# An antibody Fv against a Francisellaceae FeS cluster biogenesis domain-containing protein

The surface covered by the binder comprised a helix rich in charged residues, the polar loop following it, and neighbouring strands and turns of an FeS cluster biogenesis domain-containing protein from Francisellaceae. All structures and effects on binding described here were computed, and none was measured in a laboratory.

Target sequence: MVEVFDPNNSILEVTVAAAKHFEKHLAKDSNNIGIYVGTKLMGCSGLAYDIDFVTQQPADTTVVDQQGLRFFVSNKSMNFLNGLRIDYVKHDFGLYKLEYTNPNESARCGCGESFTV

Starting Fv: VH: EVQLLESGGGLVQPGGSLRLSCAASGFSISTAHMSWVRQAPGKGLEWVSSIYGLTGITYYADSVKGRFTISRDNSKNTLYLQMNSLRAEDTAVYYCARRGFLYPGAINAFDVWGQGTTVTVSS VL: QAVLTQPASLSASPGASASLTCTLRSGLNVGDYFFYWYQQKPGSPPQYLLRYKSDSEKQQGSGVPSRFSGSKDASANAGILLISGLQSEDEADYYCMINLGNLRVFGGGTKLTVL

Binder residues carry the prefix HC (heavy chain) or LC (light chain), and unprefixed residues belong to the target. Numbering is sequential along each chain and follows no antibody scheme. Each variant was made from, and compared with, the best design so far, called the working design.

In the starting model, CDR-H2 lay along the target helix at A19, K20, E23, K24 and A27. CDR-H3 and CDR-L3 converged on S30 and N31, CDR-H3 also reached I33 and G68, and CDR-L1 and CDR-L2 met T55 and Q56.

## The helix face and the surface around I33

The predicted verdict on HC G56L was reduced binding. This CDR-H2 glycine had only grazed E23, and with leucine the complex could not be placed reliably. A bulky hydrophobic side chain may have suited this turn poorly, so close to a charged surface. The starting Fv remained the working design.

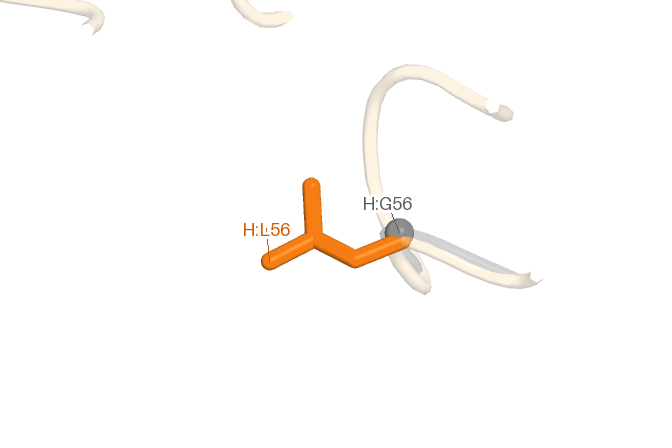
HC G56L is shown with the old residue in gray and the new in orange, with no target residue (blue in the close-ups) near enough to be drawn. In every panel, a dashed line is a polar contact in that particular model; only those that persist from model to model count as bonds in the text.

Carrying HC I107L + LC F34Y, the binder was improved in predicted binding. HC I107 in CDR-H3 had lacked a steady contact, whereas leucine rested against I33, a natural pairing of aliphatic groups. LC F34 in CDR-L1 had lain against N31 and T55, but tyrosine only brushed T55. Elsewhere, HC S28 reached M1, HC T55 reached K24 and HC Y59 hydrogen-bonded to the A27 backbone, while the light chain lost three of its links to the target, the hydrogen bonds from LC Y36 and LC N99 to N31 and from LC R51 to the T55 backbone. The new packing plausibly outweighed these losses, although neither edit was tested alone. Both were carried forward.

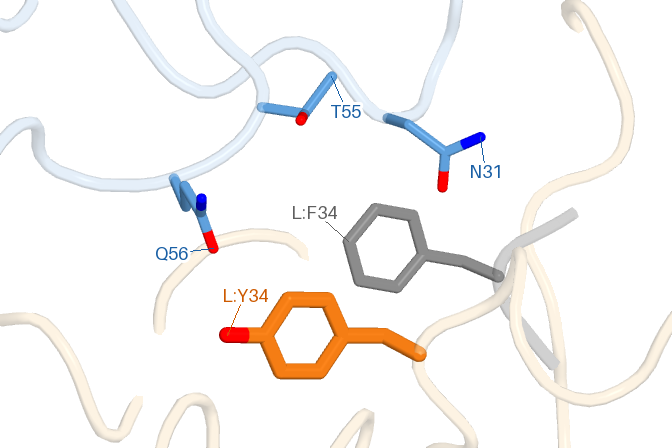
LC F34Y is shown with target N31, T55 and Q56.

As for HC Y52I, the binder ended up binding far worse in the prediction, and the edit was dropped. The CDR-H2 tyrosine had covered E23 and A27, and no dependable binding mode emerged with isoleucine. A shorter, branched side chain probably could not replace a ring spanning successive helical turns.

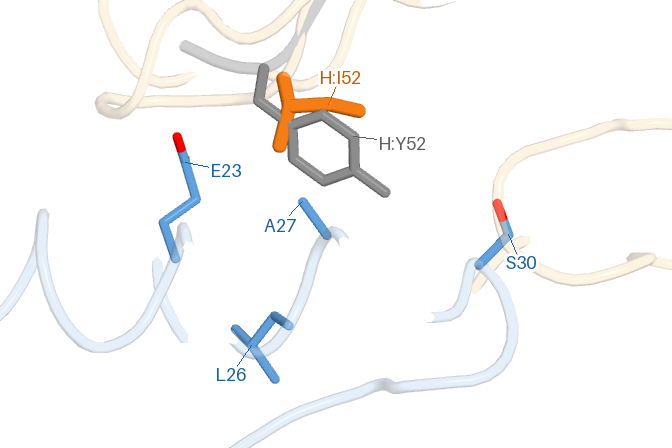
HC Y52I, laid onto the earlier design's pose, is shown with target E23, L26, A27 and S30.

## The target's N-terminus, helix and G68 turn

With HC S28G, computed target binding was essentially preserved. The CDR-H1 serine had touched M1, whereas glycine made no steady contact, and HC L102 also lost its packing against V4. These N-terminal contacts therefore seemed to contribute little. Serine was retained.

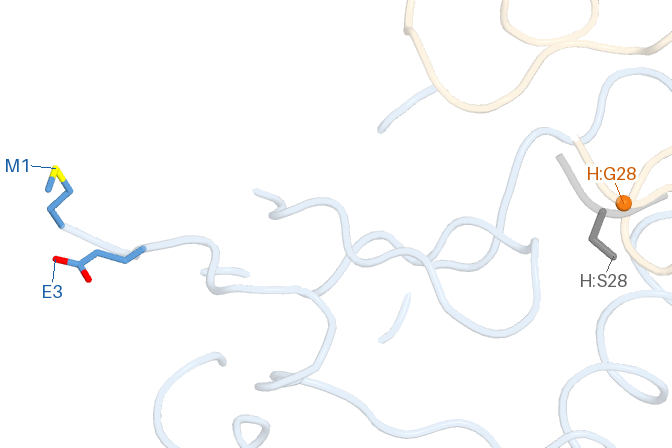
HC S28G is shown with target M1 and E3.

In comparison to the working design, the binder carrying HC L54V + HC L102I + LC L103T showed a large loss of predicted affinity. HC L54 had nestled among A19, K20, E23 and L69, with its backbone hydrogen-bonded to E23. HC L102 had contacted V4 and R70, and LC L103 had skimmed S30. The variant gave no trustworthy complex and was discarded. Each edit introduced branching next to the backbone, and valine may have fallen short of L69, but the cause could not be isolated.

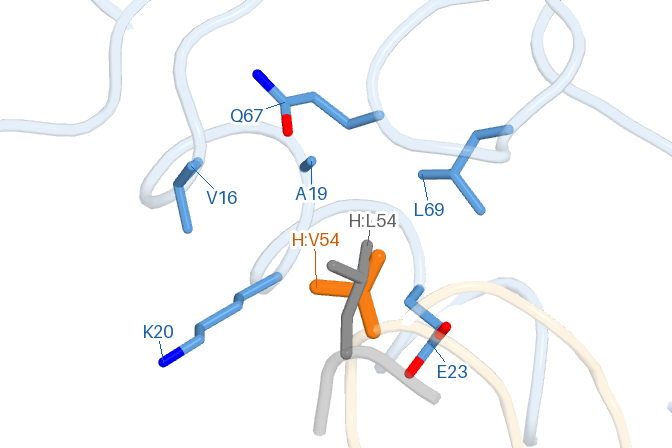
HC L54V, laid onto the earlier design's pose, is shown with target V16, A19, K20, E23, Q67 and L69.

Relative to the working design, HC I57L made the modelled interaction much weaker. Isoleucine in CDR-H2 had fitted against K24 and A27, while the leucine variant could not be positioned with confidence. Because these side chains are equal in size and similarly hydrophobic, the result suggested a need for a particular shape. Isoleucine stayed.

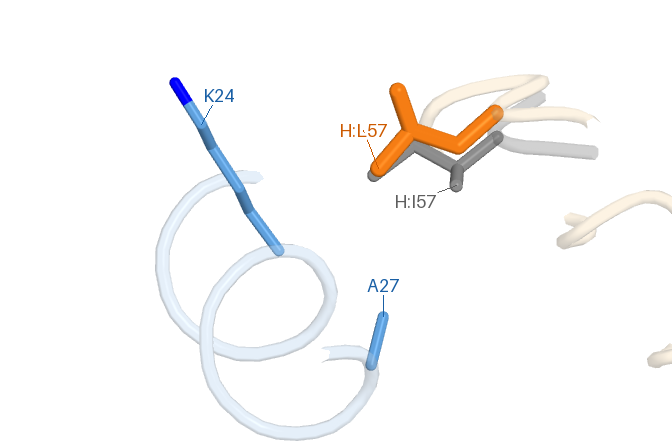
HC I57L is shown with target K24 and A27.

The computed verdict on HC T31Q + HC L54Y + HC F101L was greatly reduced binding. HC T31 had contacted Q67, HC L54 had bridged the helix and L69, and HC F101 had covered G68 while its backbone hydrogen-bonded to R70. The variant's placement was uncertain, and it was not kept. Enlarging both HC T31 and HC L54 might have crowded the region near Q67, though no single edit could be blamed.

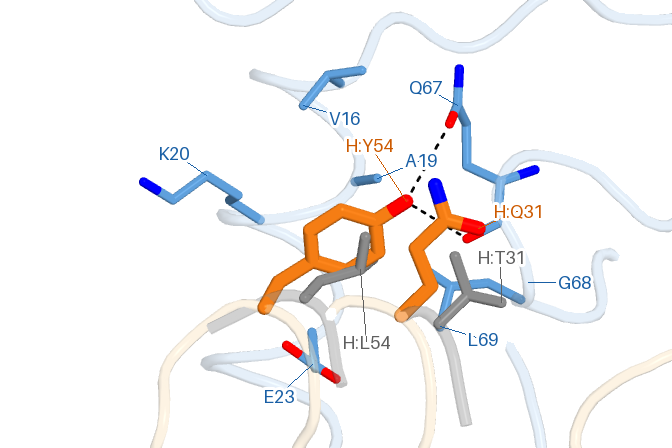
HC L54Y and HC T31Q are shown with target residues including A19, E23, Q67, G68 and L69.

Carrying HC G53P, the binder had better predicted binding than the working design. Glycine had scarcely reached E23, whereas proline packed against it. Proline also restricts the backbone and may have steadied CDR-H2 between HC Y52 and HC L54. The gain came despite lost contacts of HC S28 with M1, HC T31 with Q67 and HC L102 with V4. The edit was adopted.

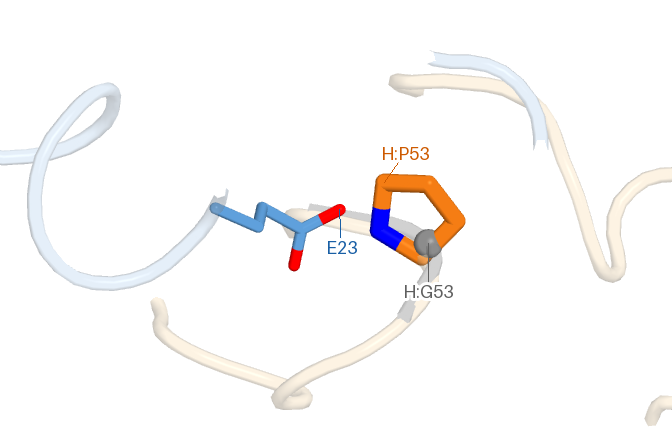
HC G53P is shown with target E23.

## The R70 strand, the S30 loop and the Q56 edge

As for HC F101P, the binder was predicted to bind about as well as before. The CDR-H3 phenylalanine had spread over D65, G68, L69 and R70, with a backbone hydrogen bond to R70. Proline only grazed G68, but HC L102 gained packing there, perhaps in compensation. The aromatic ring thus appeared dispensable, although the working design retained it.

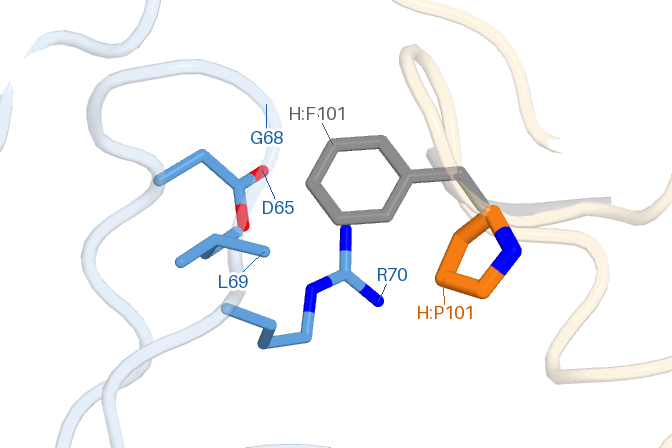
HC F101P is shown with target D65, G68, L69 and R70.

With LC N102T, modelled target binding was enhanced. The backbone of this CDR-L3 asparagine had hydrogen-bonded to S30. Threonine lightly touched A27, K28 and S30, and the backbone of LC L103 now bonded to S30 instead. The loop may have settled better at the end of the helix, though these small changes did not clearly explain the gain. The edit was carried forward.

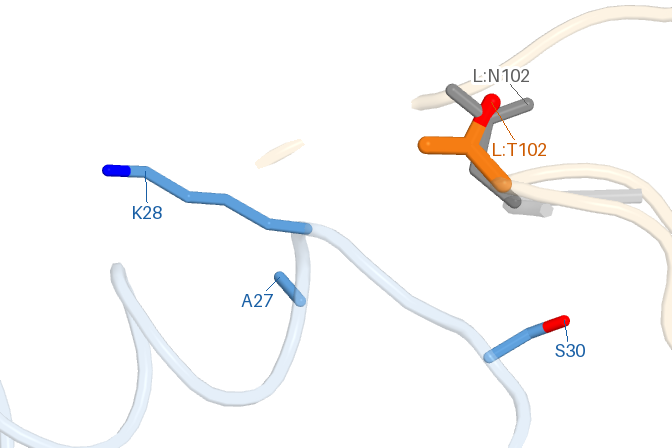
LC N102T is shown with target A27, K28 and S30.

Compared with the working design, the binder carrying HC Y52F + HC F101W + LC L100G showed a steep loss of computed affinity. The original residues had, respectively, covered E23 and A27, lain across D65 and G68 to R70, and brushed S30. No reliable arrangement was found for the variant, which was rejected. The missing hydroxyl, the larger ring or a more flexible CDR-L3 could each have contributed.

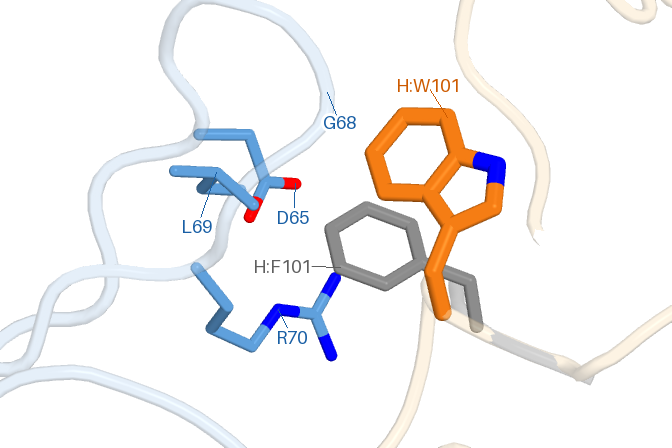
HC F101W is shown with target D65, G68, L69 and R70.

Relative to the working design, LC E57H made the predicted interaction neither clearly stronger nor weaker. Histidine kept the hydrogen bond that this CDR-L2 glutamate had made to Q56 and added packing against target Q56 and Q57. LC K53 also bonded to Q56. Such polar contacts may have gained little over contact with water, and the edit was not adopted.

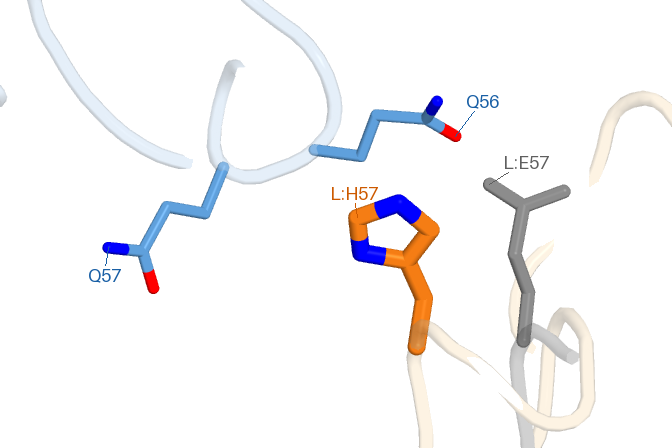
LC E57H is shown with target Q56 and Q57.

## CDR-H3 and the flanking CDR-H2 and CDR-L2

The modelled verdict on HC L102S was roughly unchanged binding. Leucine had hydrogen-bonded to R70 through its backbone, whereas serine made only glancing contact with it. Neither that bond nor the hydrophobic side chain seemed essential. Leucine remained in the working design.

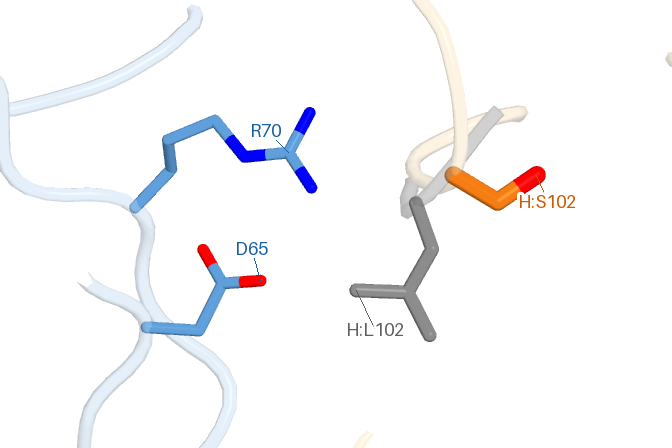
HC L102S is shown with target D65 and R70.

Carrying HC L54Y + HC L102F, the binder was impaired in predicted binding. Tyrosine kept the contacts with A19, K20 and E23, reached V16 and hydrogen-bonded to Q67, but no longer packed against L69. Phenylalanine only skimmed D65 and R70, without the earlier backbone bond, and HC I57 lost K24. The new contacts may not have repaid a poorer fit along the helix, although the two edits were not separated. Neither was kept.

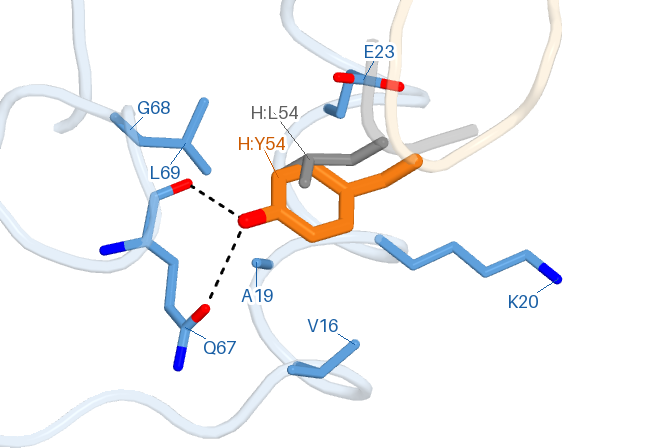
HC L54Y is shown with target V16, A19, K20, E23, Q67, G68 and L69.

As for HC G105S, the binder was expected to bind much as before. Neither glycine nor serine at this CDR-H3 position made steady contact with the target, so the added hydroxyl apparently had no partner there. Glycine was retained.

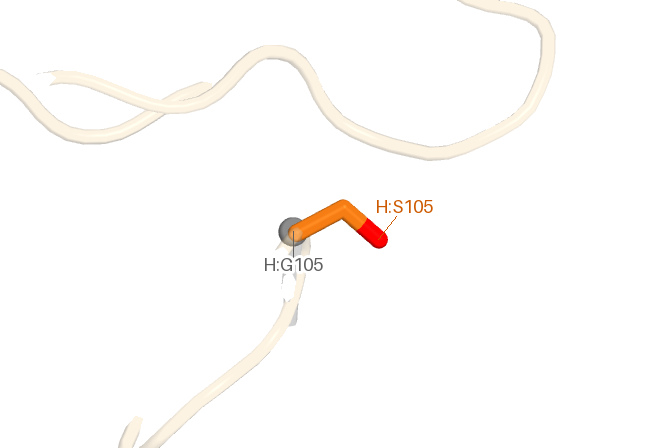
HC G105S is shown with no target residue near enough to be drawn.

With HC G56D + HC F101I + LC E57N, predicted target binding was enhanced. HC D56 only grazed E23, as glycine had, so glycine was evidently not obligatory in this turn. HC I101 packed against I33 instead of the surface from D65 to R70, and LC N57 kept the hydrogen bond to Q56 while adding packing. HC T31 and HC L102 gained contact with G68, and HC R99 bonded to the S30 backbone. Meanwhile HC L54 lost K20, HC T55 lost K24 and LC N99 lost a backbone bond to N31. Fuller burial of I33 was a plausible explanation, but credit could not be assigned to one edit. All three were adopted.

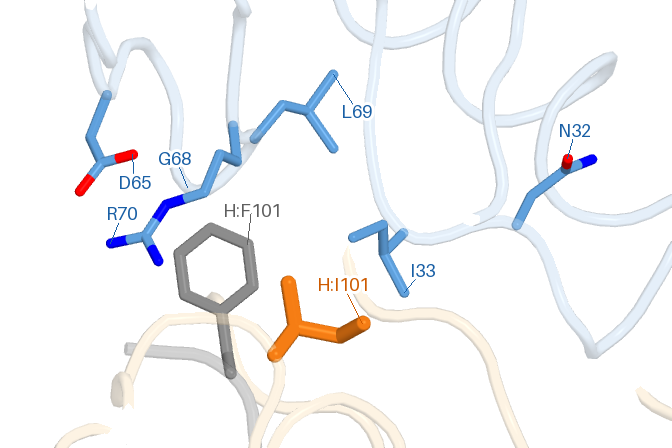
HC F101I is shown with target N32, I33, D65, G68, L69 and R70.

## The whole interface

The best design carried HC G53P + HC G56D + HC F101I + HC I107L + LC F34Y + LC E57N + LC N102T. It was predicted to bind far better than the starting Fv, with a confidently modelled interface.

Final Fv: VH: EVQLLESGGGLVQPGGSLRLSCAASGFSISTAHMSWVRQAPGKGLEWVSSIYPLTDITYYADSVKGRFTISRDNSKNTLYLQMNSLRAEDTAVYYCARRGILYPGALNAFDVWGQGTTVTVSS VL: QAVLTQPASLSASPGASASLTCTLRSGLNVGDYYFYWYQQKPGSPPQYLLRYKSDSNKQQGSGVPSRFSGSKDASANAGILLISGLQSEDEADYYCMINLGTLRVFGGGTKLTVL

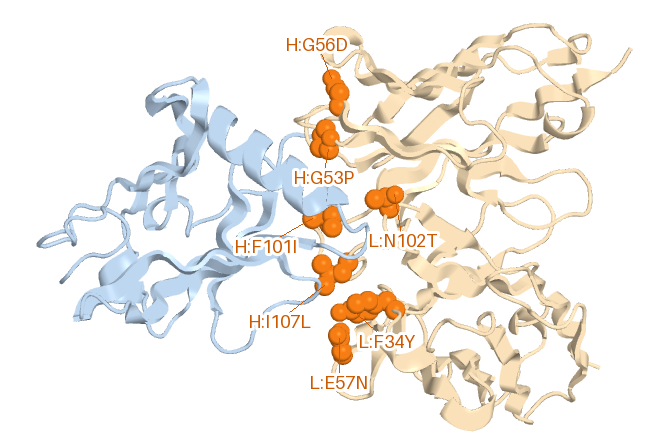
The whole final complex is shown with the target in pale blue, the binder in pale orange and the side chains that differ from the start as orange spheres.

Along the target helix, the predictions favored a closely fitted CDR-H2: tyrosine at HC 52 over E23 and A27, proline at HC 53, leucine at HC 54 between the helix and L69, and isoleucine at HC 57 against K24 and A27. HC T55 and HC Y59 supplied hydrogen bonds there but were never varied.

Around I33, the favored designs placed aliphatic side chains at HC 101 and HC 107, although both arrived alongside other edits. The polar loops were met by hydrogen-bonding partners: HC R99, HC N108, LC N99, LC G101 and LC T102 at S30 and N31, and LC Y34 and LC N57 at T55 and Q56. Of these, only threonine at LC 102 was shown to improve the prediction by itself.

The predictions argued against isoleucine at HC 52, leucine at HC 56 or HC 57, and combinations that replaced HC L54. Edits at HC 28, HC 102, HC 105 and LC 57 changed little when made alone. Overall, they favored preserving side-chain shape on the helix and covering I33 over simply adding contacts at the rim.